Q: The target is a fibronectin type III domain-containing protein from a Saprospiraceae bacterium: MKQFIIILLCSMHLNAWSIDPPKNVTAVEVTTTTALIIWDEVDQYCNYLLRYRIRISPGVYAEWEPWQNYNGGQFNSHLFENLEPATFYQYEIFTSIRKENSQIVTNWFETK

The starting nanobody, numbered sequentially along its chain, is: EVQLVESGGGLVQAGGSLRLSCVASGITLGGGPNAWYRQPPGNERDWVATITSTRTYYADSVKGRFTVSRDNAKNTLYLQMNSLEPEDTATYYCWDGKRDIWGQGTLVTVSS

Here is the predicted structure of the unmutated complex.
Amino acid sequence: MKQFIIILLCSMHLNAWSIDPPKNVTAVEVTTTTALIIWDEVDQYCNYLLRYRIRISPGVYAEWEPWQNYNGGQFNSHLFENLEPATFYQYEIFTSIRKENSQIVTNWFETK
Amino acid sequence: EVQLVESGGGLVQAGGSLRLSCVASGITLGGGPNAWYRQPPGNERDWVATITSTRTYYADSVKGRFTVSRDNAKNTLYLQMNSLEPEDTATYYCWDGKRDIWGQGTLVTVSS
């Protein structure tokens, strides 16, 4: 526990004030009810926050689902589950370290 | 032949109730989102309600008065409309999200 706090403090020396957004964000392995989102690994400890919303009809989106916080470190993927089939989704992701957030990356996918 | 056929429209007094049906043929409802739209005379088509496998969604103007449901065994989408107001006067259209197809519409007229 306490050693992980020291590791988190070391990551602040990596320009935590100006954080790059996740790069090459895309949906892969899209099924009828799941979608795996991947992006480029980063070599620092950070959080990734992701959320999605369903397109419930042409031109109409539901409210955003709550942000899902993921302590990424060197992890670079997130699985959206319990999705509707044959449905267009929009999603957002950003990188966060302490109180500093990257710009939001927005993308989309359509379930099978 | 793939089609959606709406029925149940007609003339009703304000405060009354009406149930619309949309029968699908050539496709199976429930493999994606299904929705009702309405087009008031001389106006654009407005979203009314959507049903997915897990949730229902409503436009603010109809919340608490309208209920969308579907019976997958009968391959039919329903719209129960209660406490009808003159502003609900429109042609109502059924939509299937999986195939992105529309029905021909059924006219609802609410008199004061």

A: All structures and binding effects here are computed, not measured.

Q: The first step makes two CDR2 replacements, R55S and Y57L. Binder Arg55 forms a salt bridge with target Glu65, and Tyr57 rests against target Ile56 and Ala62. How does the variant compare with the starting baseline?

A: It probably underperforms by a wide margin, with no reliable pose. Losing the charge pair, the aromatic ring or both could be responsible.

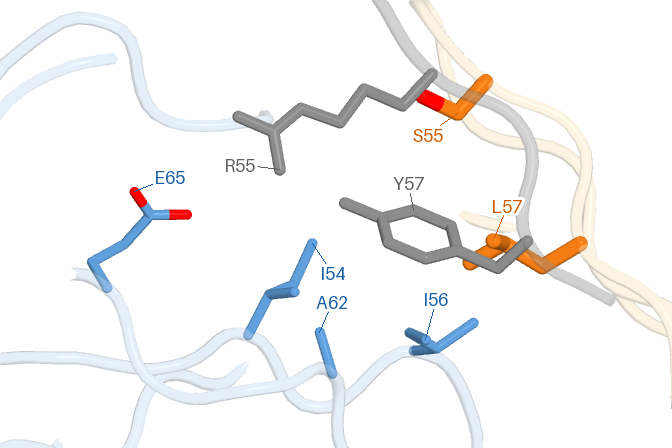
R55S and Y57L near target Ile54, Ile56, Ala62 and Glu65, with old side chains gray, new ones orange and target residues blue. In every panel, a dashed line is a polar contact in that particular model; the description keeps to bonds found in a majority of the models.

Q: Does Y57W alone, enlarging the ring against target Ile56 and Ala62, make a stronger binder?

A: Yes, it is predicted stronger and becomes the baseline. Tryptophan keeps both contacts and reaches target Ile54, probably covering more of this hydrophobic patch.

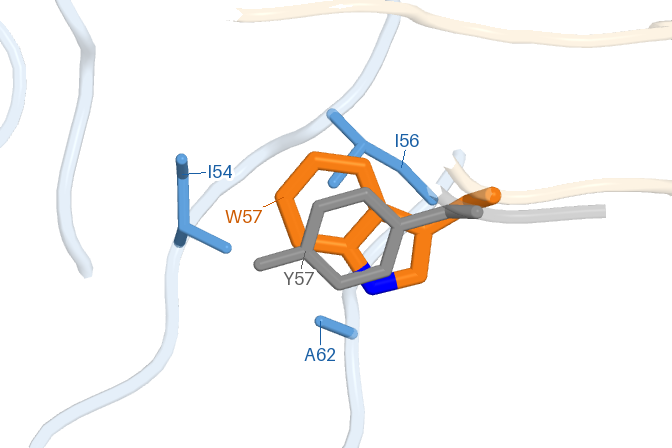
Y57W beside target Ile54, Ile56 and Ala62.

Q: Next come P33L and T52D. Pro33 in CDR1 grazes target Ile56, Pro85, Ala86 and Thr87, while Thr52 in CDR2 touches and hydrogen-bonds to target Glu84. Does the pair favour binding?

A: The prediction favours it, and both carry forward. Leu33 settles against target Ile54, Ile56 and Thr87. Asp52 still touches Glu84, though their charges are alike. Hydrogen bonds from binder Tyr37 to target Pro58 and binder Thr54 to Glu84 disappear. Added nonpolar contact may outweigh these costs, but neither replacement is isolated here.

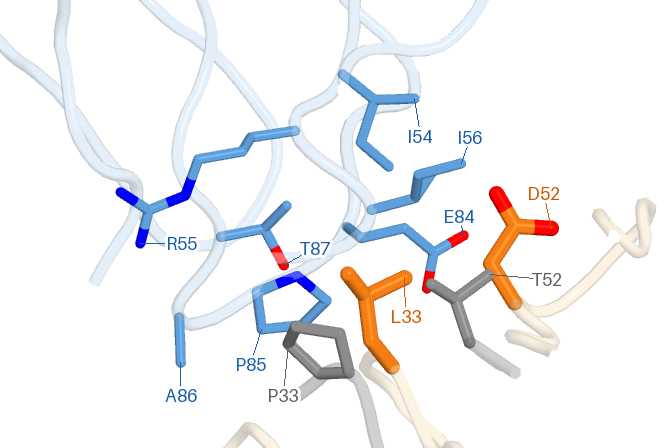
P33L and T52D near target Ile54, Ile56, Glu84 and Thr87.

Q: Do G31H, G32H, S53E and K98R together gain or lose affinity? Both glycines skim target Glu84 and Pro85, Ser53 hydrogen-bonds to Glu84, and Lys98 in CDR3 lies against target Ala86.

A: They lose much predicted affinity. His31 brushes Glu84 and His32 meets Ala86, but Glu53 and Arg98 hold no lasting contact, and binder Leu33, Asp52 and Trp57 each lose a partner. Trading serine's hydrogen bonding for another acid near Glu84 is one plausible cause.

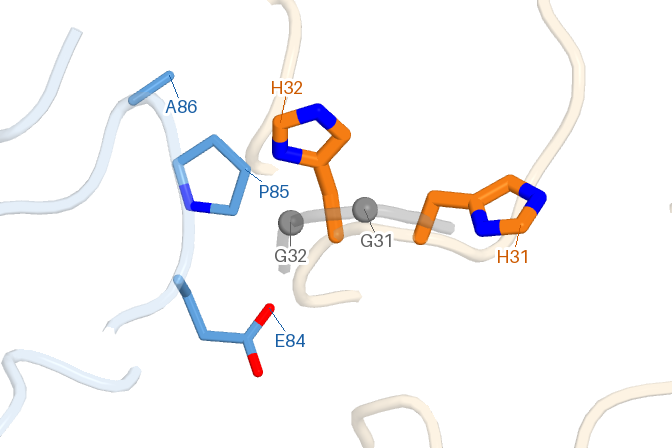
G31H and G32H near target Glu84, Pro85 and Ala86.

Q: R55G removes the side chain that pairs with target Glu65. Tighter, looser or the same?

A: Much looser in the model, with no dependable pose. This lone replacement suggests the salt bridge is an anchor, although glycine may also make the loop too flexible.

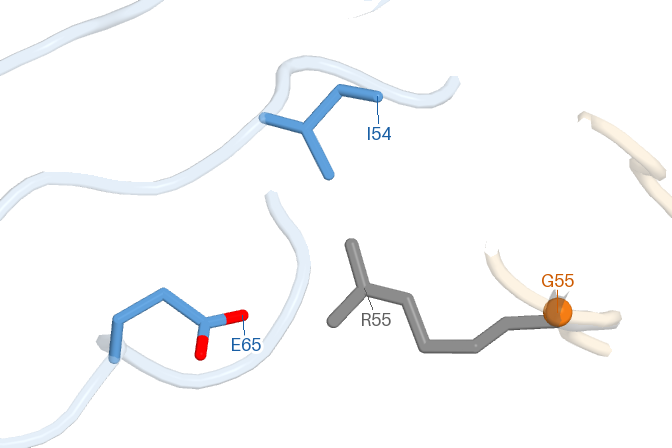
R55G overlaid on the baseline pose, with target Ile54 and Glu65.

Q: What is the outcome of R99N, at a CDR3 position with no stable target contact?

A: No meaningful shift is predicted, so the baseline keeps Arg99. Asparagine finds no partner either, which likely explains the indifference.

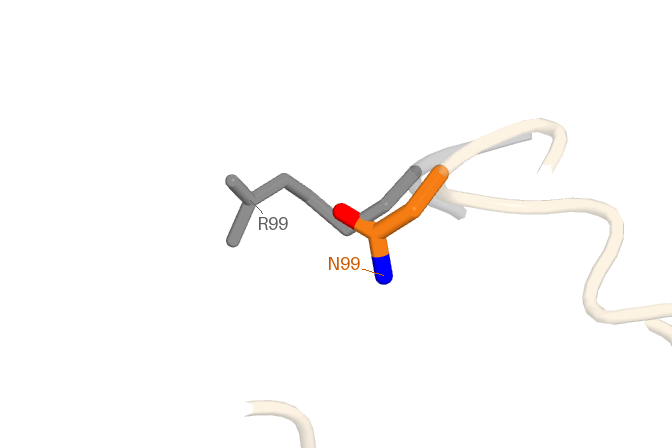
R99N, with no target residue close enough to draw.

Q: How do S53P and W57L fare? Ser53 hydrogen-bonds to target Glu84 through backbone and side chain, and Trp57 covers target Ile54, Ile56 and Ala62.

A: They probably fall far below the baseline, and the pose is uncertain. Proline has neither a backbone NH nor a hydroxyl to donate, and leucine offers less surface than tryptophan. Either could matter.

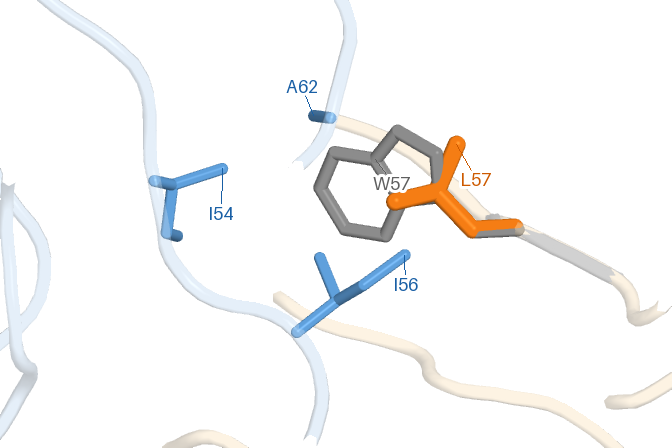
W57L overlaid on the baseline pose, with target Ile54, Ile56 and Ala62.

Q: Is a variant with G31V, T54N, G97F and R99N stronger? Gly31 grazes target Glu84 and Pro85, Gly97 grazes target Ala86, and Thr54 and Arg99 have no steady partners.

A: Yes, it is computed to be stronger, and all four enter the baseline. Val31 rests on Pro85, Phe97 lies against target Ile56 and Ser57, and binder Leu33 now touches Glu84. Neither asparagine engages the target. The new nonpolar surfaces are the likeliest explanation, though their separate shares are unknown.

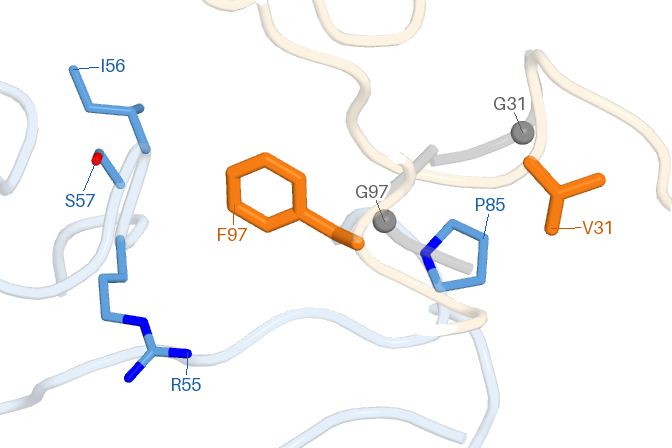
G31V and G97F near target Ile56, Ser57 and Pro85.

Q: Binder Leu33 now contacts target Ile54, Glu84 and Thr87. Does L33G favour binding or disfavour it?

A: The model strongly disfavours it and finds no convincing pose. Glycine presumably leaves a gap where leucine fits between those residues.

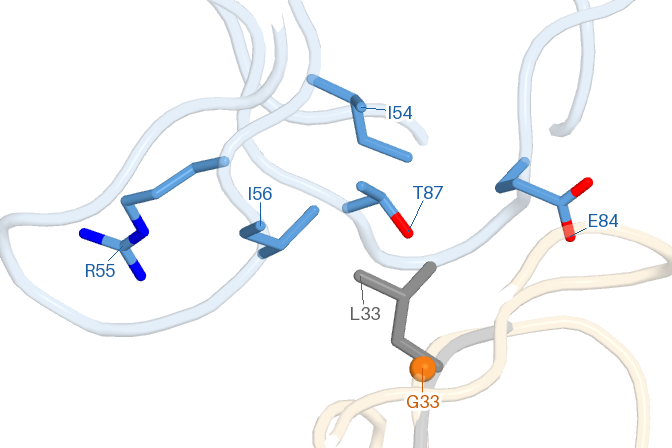
L33G overlaid on the baseline pose, with target Ile54, Glu84 and Thr87.

Q: D52T restores threonine where Asp52 presses against target Glu84, acid beside acid. Is affinity gained or lost?

A: It is predicted to be lost. Thr52 still touches Glu84, without the earlier hydrogen bond. Removing a like charge would ordinarily help, so the contacts do not explain the preference for aspartate.

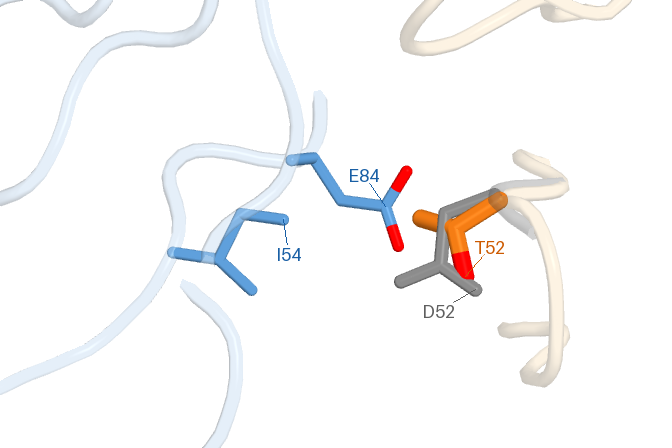
D52T near target Ile54 and Glu84.

Q: What is the verdict on T50R with R55L? Thr50 in CDR2 touches target Ile56 and hydrogen-bonds to its backbone, while Arg55 pairs with target Glu65.

A: Far looser, by prediction, and in a different pose. Arg50 hydrogen-bonds to the backbone of target Thr106 and meets Trp108, while Leu55 lies against target Gly59 and Tyr61. These contacts apparently cannot make up for the original ones.

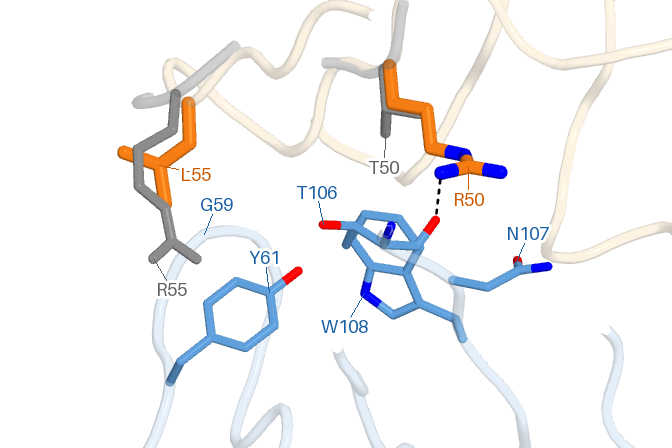
T50R and R55L, with the old binder overlaid on the new pose, near target Gly59, Tyr61, Thr106 and Trp108.

Q: What comes of G32F, T50M, W57S and F97Y? Gly32 skims target Glu84, Pro85 and Thr87. Thr50, Trp57 and Phe97 all touch target Ile56, among other contacts.

A: A large predicted reduction, without a trustworthy pose. Three residues around Ile56 change at once, removing a hydrogen-bonding hydroxyl and a broad ring, so no single cause stands out.

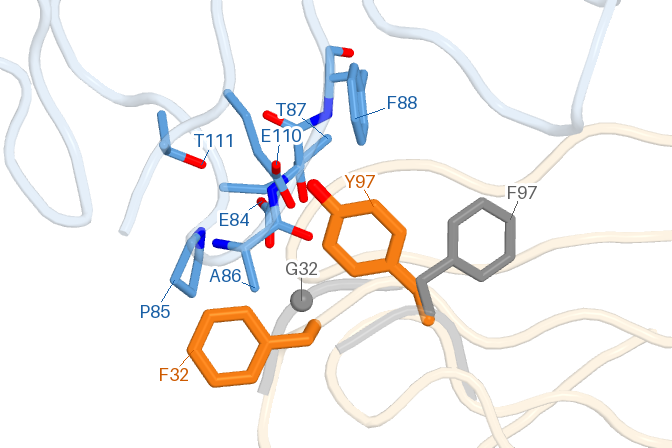
G32F and F97Y overlaid on the baseline pose, near target Glu84, Pro85, Ala86 and Thr87.

Q: How does G32W with K98Y compare? Gly32 lightly touches target Glu84, Pro85 and Thr87, and Lys98 rests on target Ala86.

A: It probably does far worse, and no clear pose emerges. Two bulky rings may crowd this target loop, or the binder may need glycine's backbone freedom.

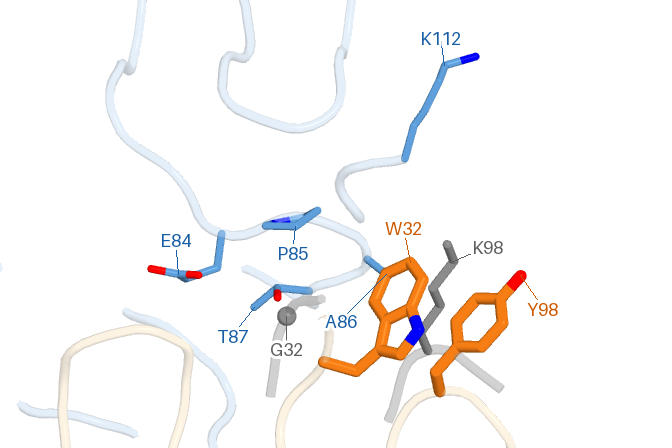
G32W and K98Y near target Glu84, Pro85, Ala86 and Thr87.

Q: Do L33N and K98I make a stronger binder? Leu33 sits among target Ile54, Glu84 and Thr87, and Lys98 contacts target Ala86.

A: No, it is expected to be much weaker, and its placement is unresolved. A polar amide may suit leucine's site poorly, though losing lysine could also contribute.

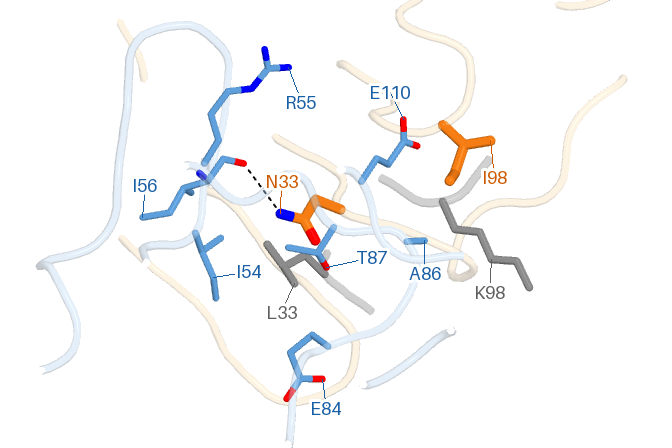
L33N and K98I near target Ile54, Glu84, Ala86 and Thr87.

Q: Do L33F, D52E, S53L and F97G favour binding? Leu33 touches target Ile54, Glu84 and Thr87, Asp52 abuts Glu84, Ser53 hydrogen-bonds to it, and Phe97 covers target Ile56 and Ser57.

A: The prediction heavily disfavours them, and the pose shifts. Phe33 meets Ile54, Ile56 and Thr87, but Glu52 keeps the like charge, Leu53 only brushes Glu84, and Gly97 loses contact. Binder Tyr37 gains contacts while Thr50 loses its hydrogen bond. The combined losses probably outweigh anything Phe33 offers.

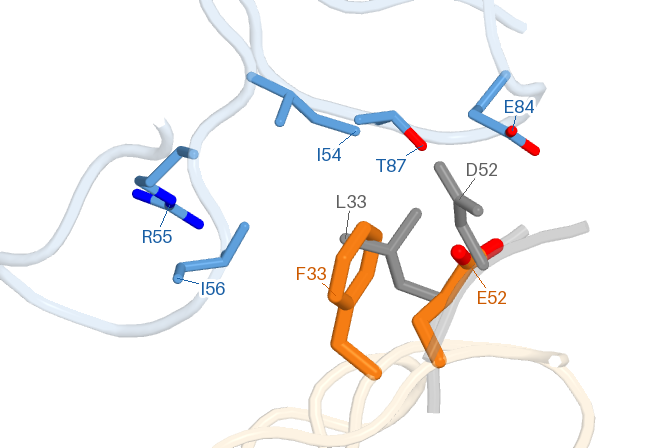
L33F and D52E near target Ile54, Ile56, Glu84 and Thr87.

Q: L33A shortens the side chain against target Ile54, Glu84 and Thr87 to a methyl. Does affinity rise or fall?

A: Predicted affinity falls sharply, with no settled pose. Like glycine, alanine seems too small to fill the site.

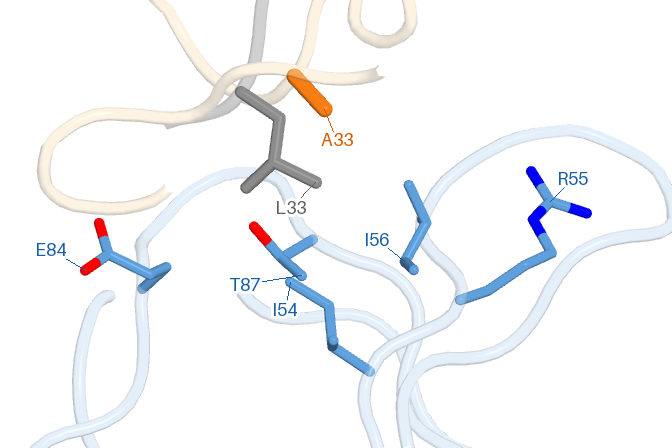
L33A near target Ile54, Glu84 and Thr87.

Q: Tighter, looser or the same with G32T and D52I? Gly32 grazes target Glu84, Pro85 and Thr87, and Asp52 leans on Glu84.

A: Much looser, as modelled. Thr32 meets target Ala86 and Ile52 touches Glu84, but binder Leu33 trades its usual partners for target Ile56. The branched newcomers may be displacing it.

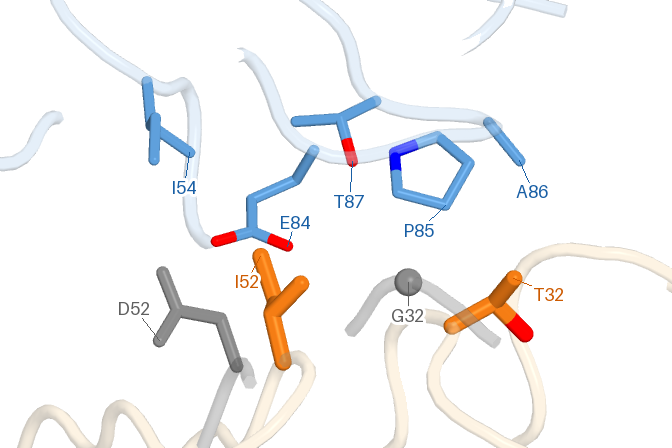
G32T and D52I near target Glu84, Pro85, Ala86 and Thr87.

Q: What is the outcome of L33I, T50K, D52Y and K98A? Leu33 contacts target Ile54, Glu84 and Thr87, Thr50 hydrogen-bonds to target Ile56, Asp52 touches Glu84, and Lys98 touches target Ala86.

A: A steep predicted reduction, with no credible pose. Lysine and tyrosine may be too large for their sites, but the four effects cannot be separated.

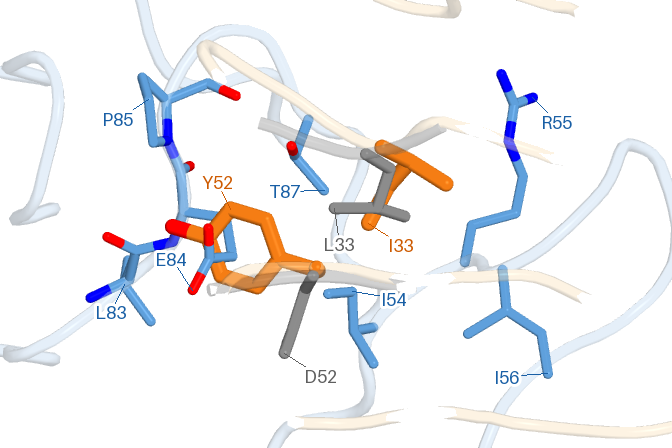
L33I and D52Y overlaid on the baseline pose, near target Ile54, Glu84 and Thr87.

Q: Which design is best overall?

A: The baseline carrying G31V, P33L, T52D, T54N, Y57W, G97F and R99N, which has a confidently modelled interface and is predicted to bind far better than the start: EVQLVESGGGLVQAGGSLRLSCVASGITLGVGLNAWYRQPPGNERDWVATIDSNRTWYADSVKGRFTVSRDNAKNTLYLQMNSLEPEDTATYYCWDFKNDIWGQGTLVTVSS

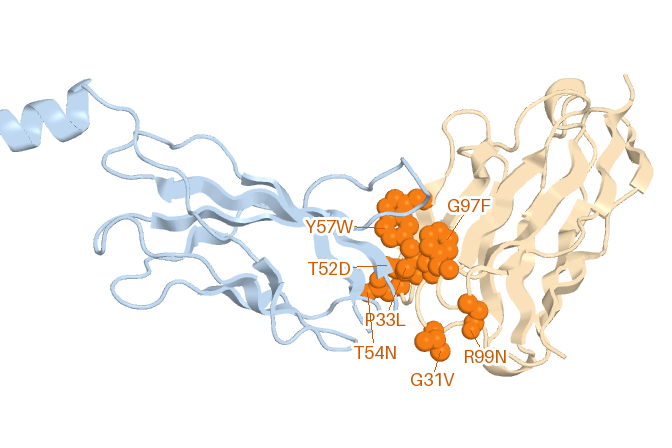
The final complex, with the target pale blue, the binder pale orange and side chains differing from the start as orange spheres.

Q: What does this target want from a binder?

A: The predictions favour broad hydrophobic cover around target Ile54 and Ile56. Binder Trp57 and Leu33 have the clearest support, accompanied by Phe97 and framework Trp47, with Val31 on target Pro85.

They also favour polar anchors: binder Arg55 paired with target Glu65, Ser53 hydrogen-bonded to target Glu84, and Thr50 to the target Ile56 backbone. Only Arg55 among these is tested alone. At binder position 52, aspartate beats threonine despite the neighbouring acid, while position 99 accepts arginine or asparagine.

They argue against cutting binder Leu33 down to alanine or glycine, or removing Arg55. Enlarging Gly32, shrinking Trp57 and replacing Thr50, Ser53 or Lys98 also look risky, though that evidence comes only from combined replacements.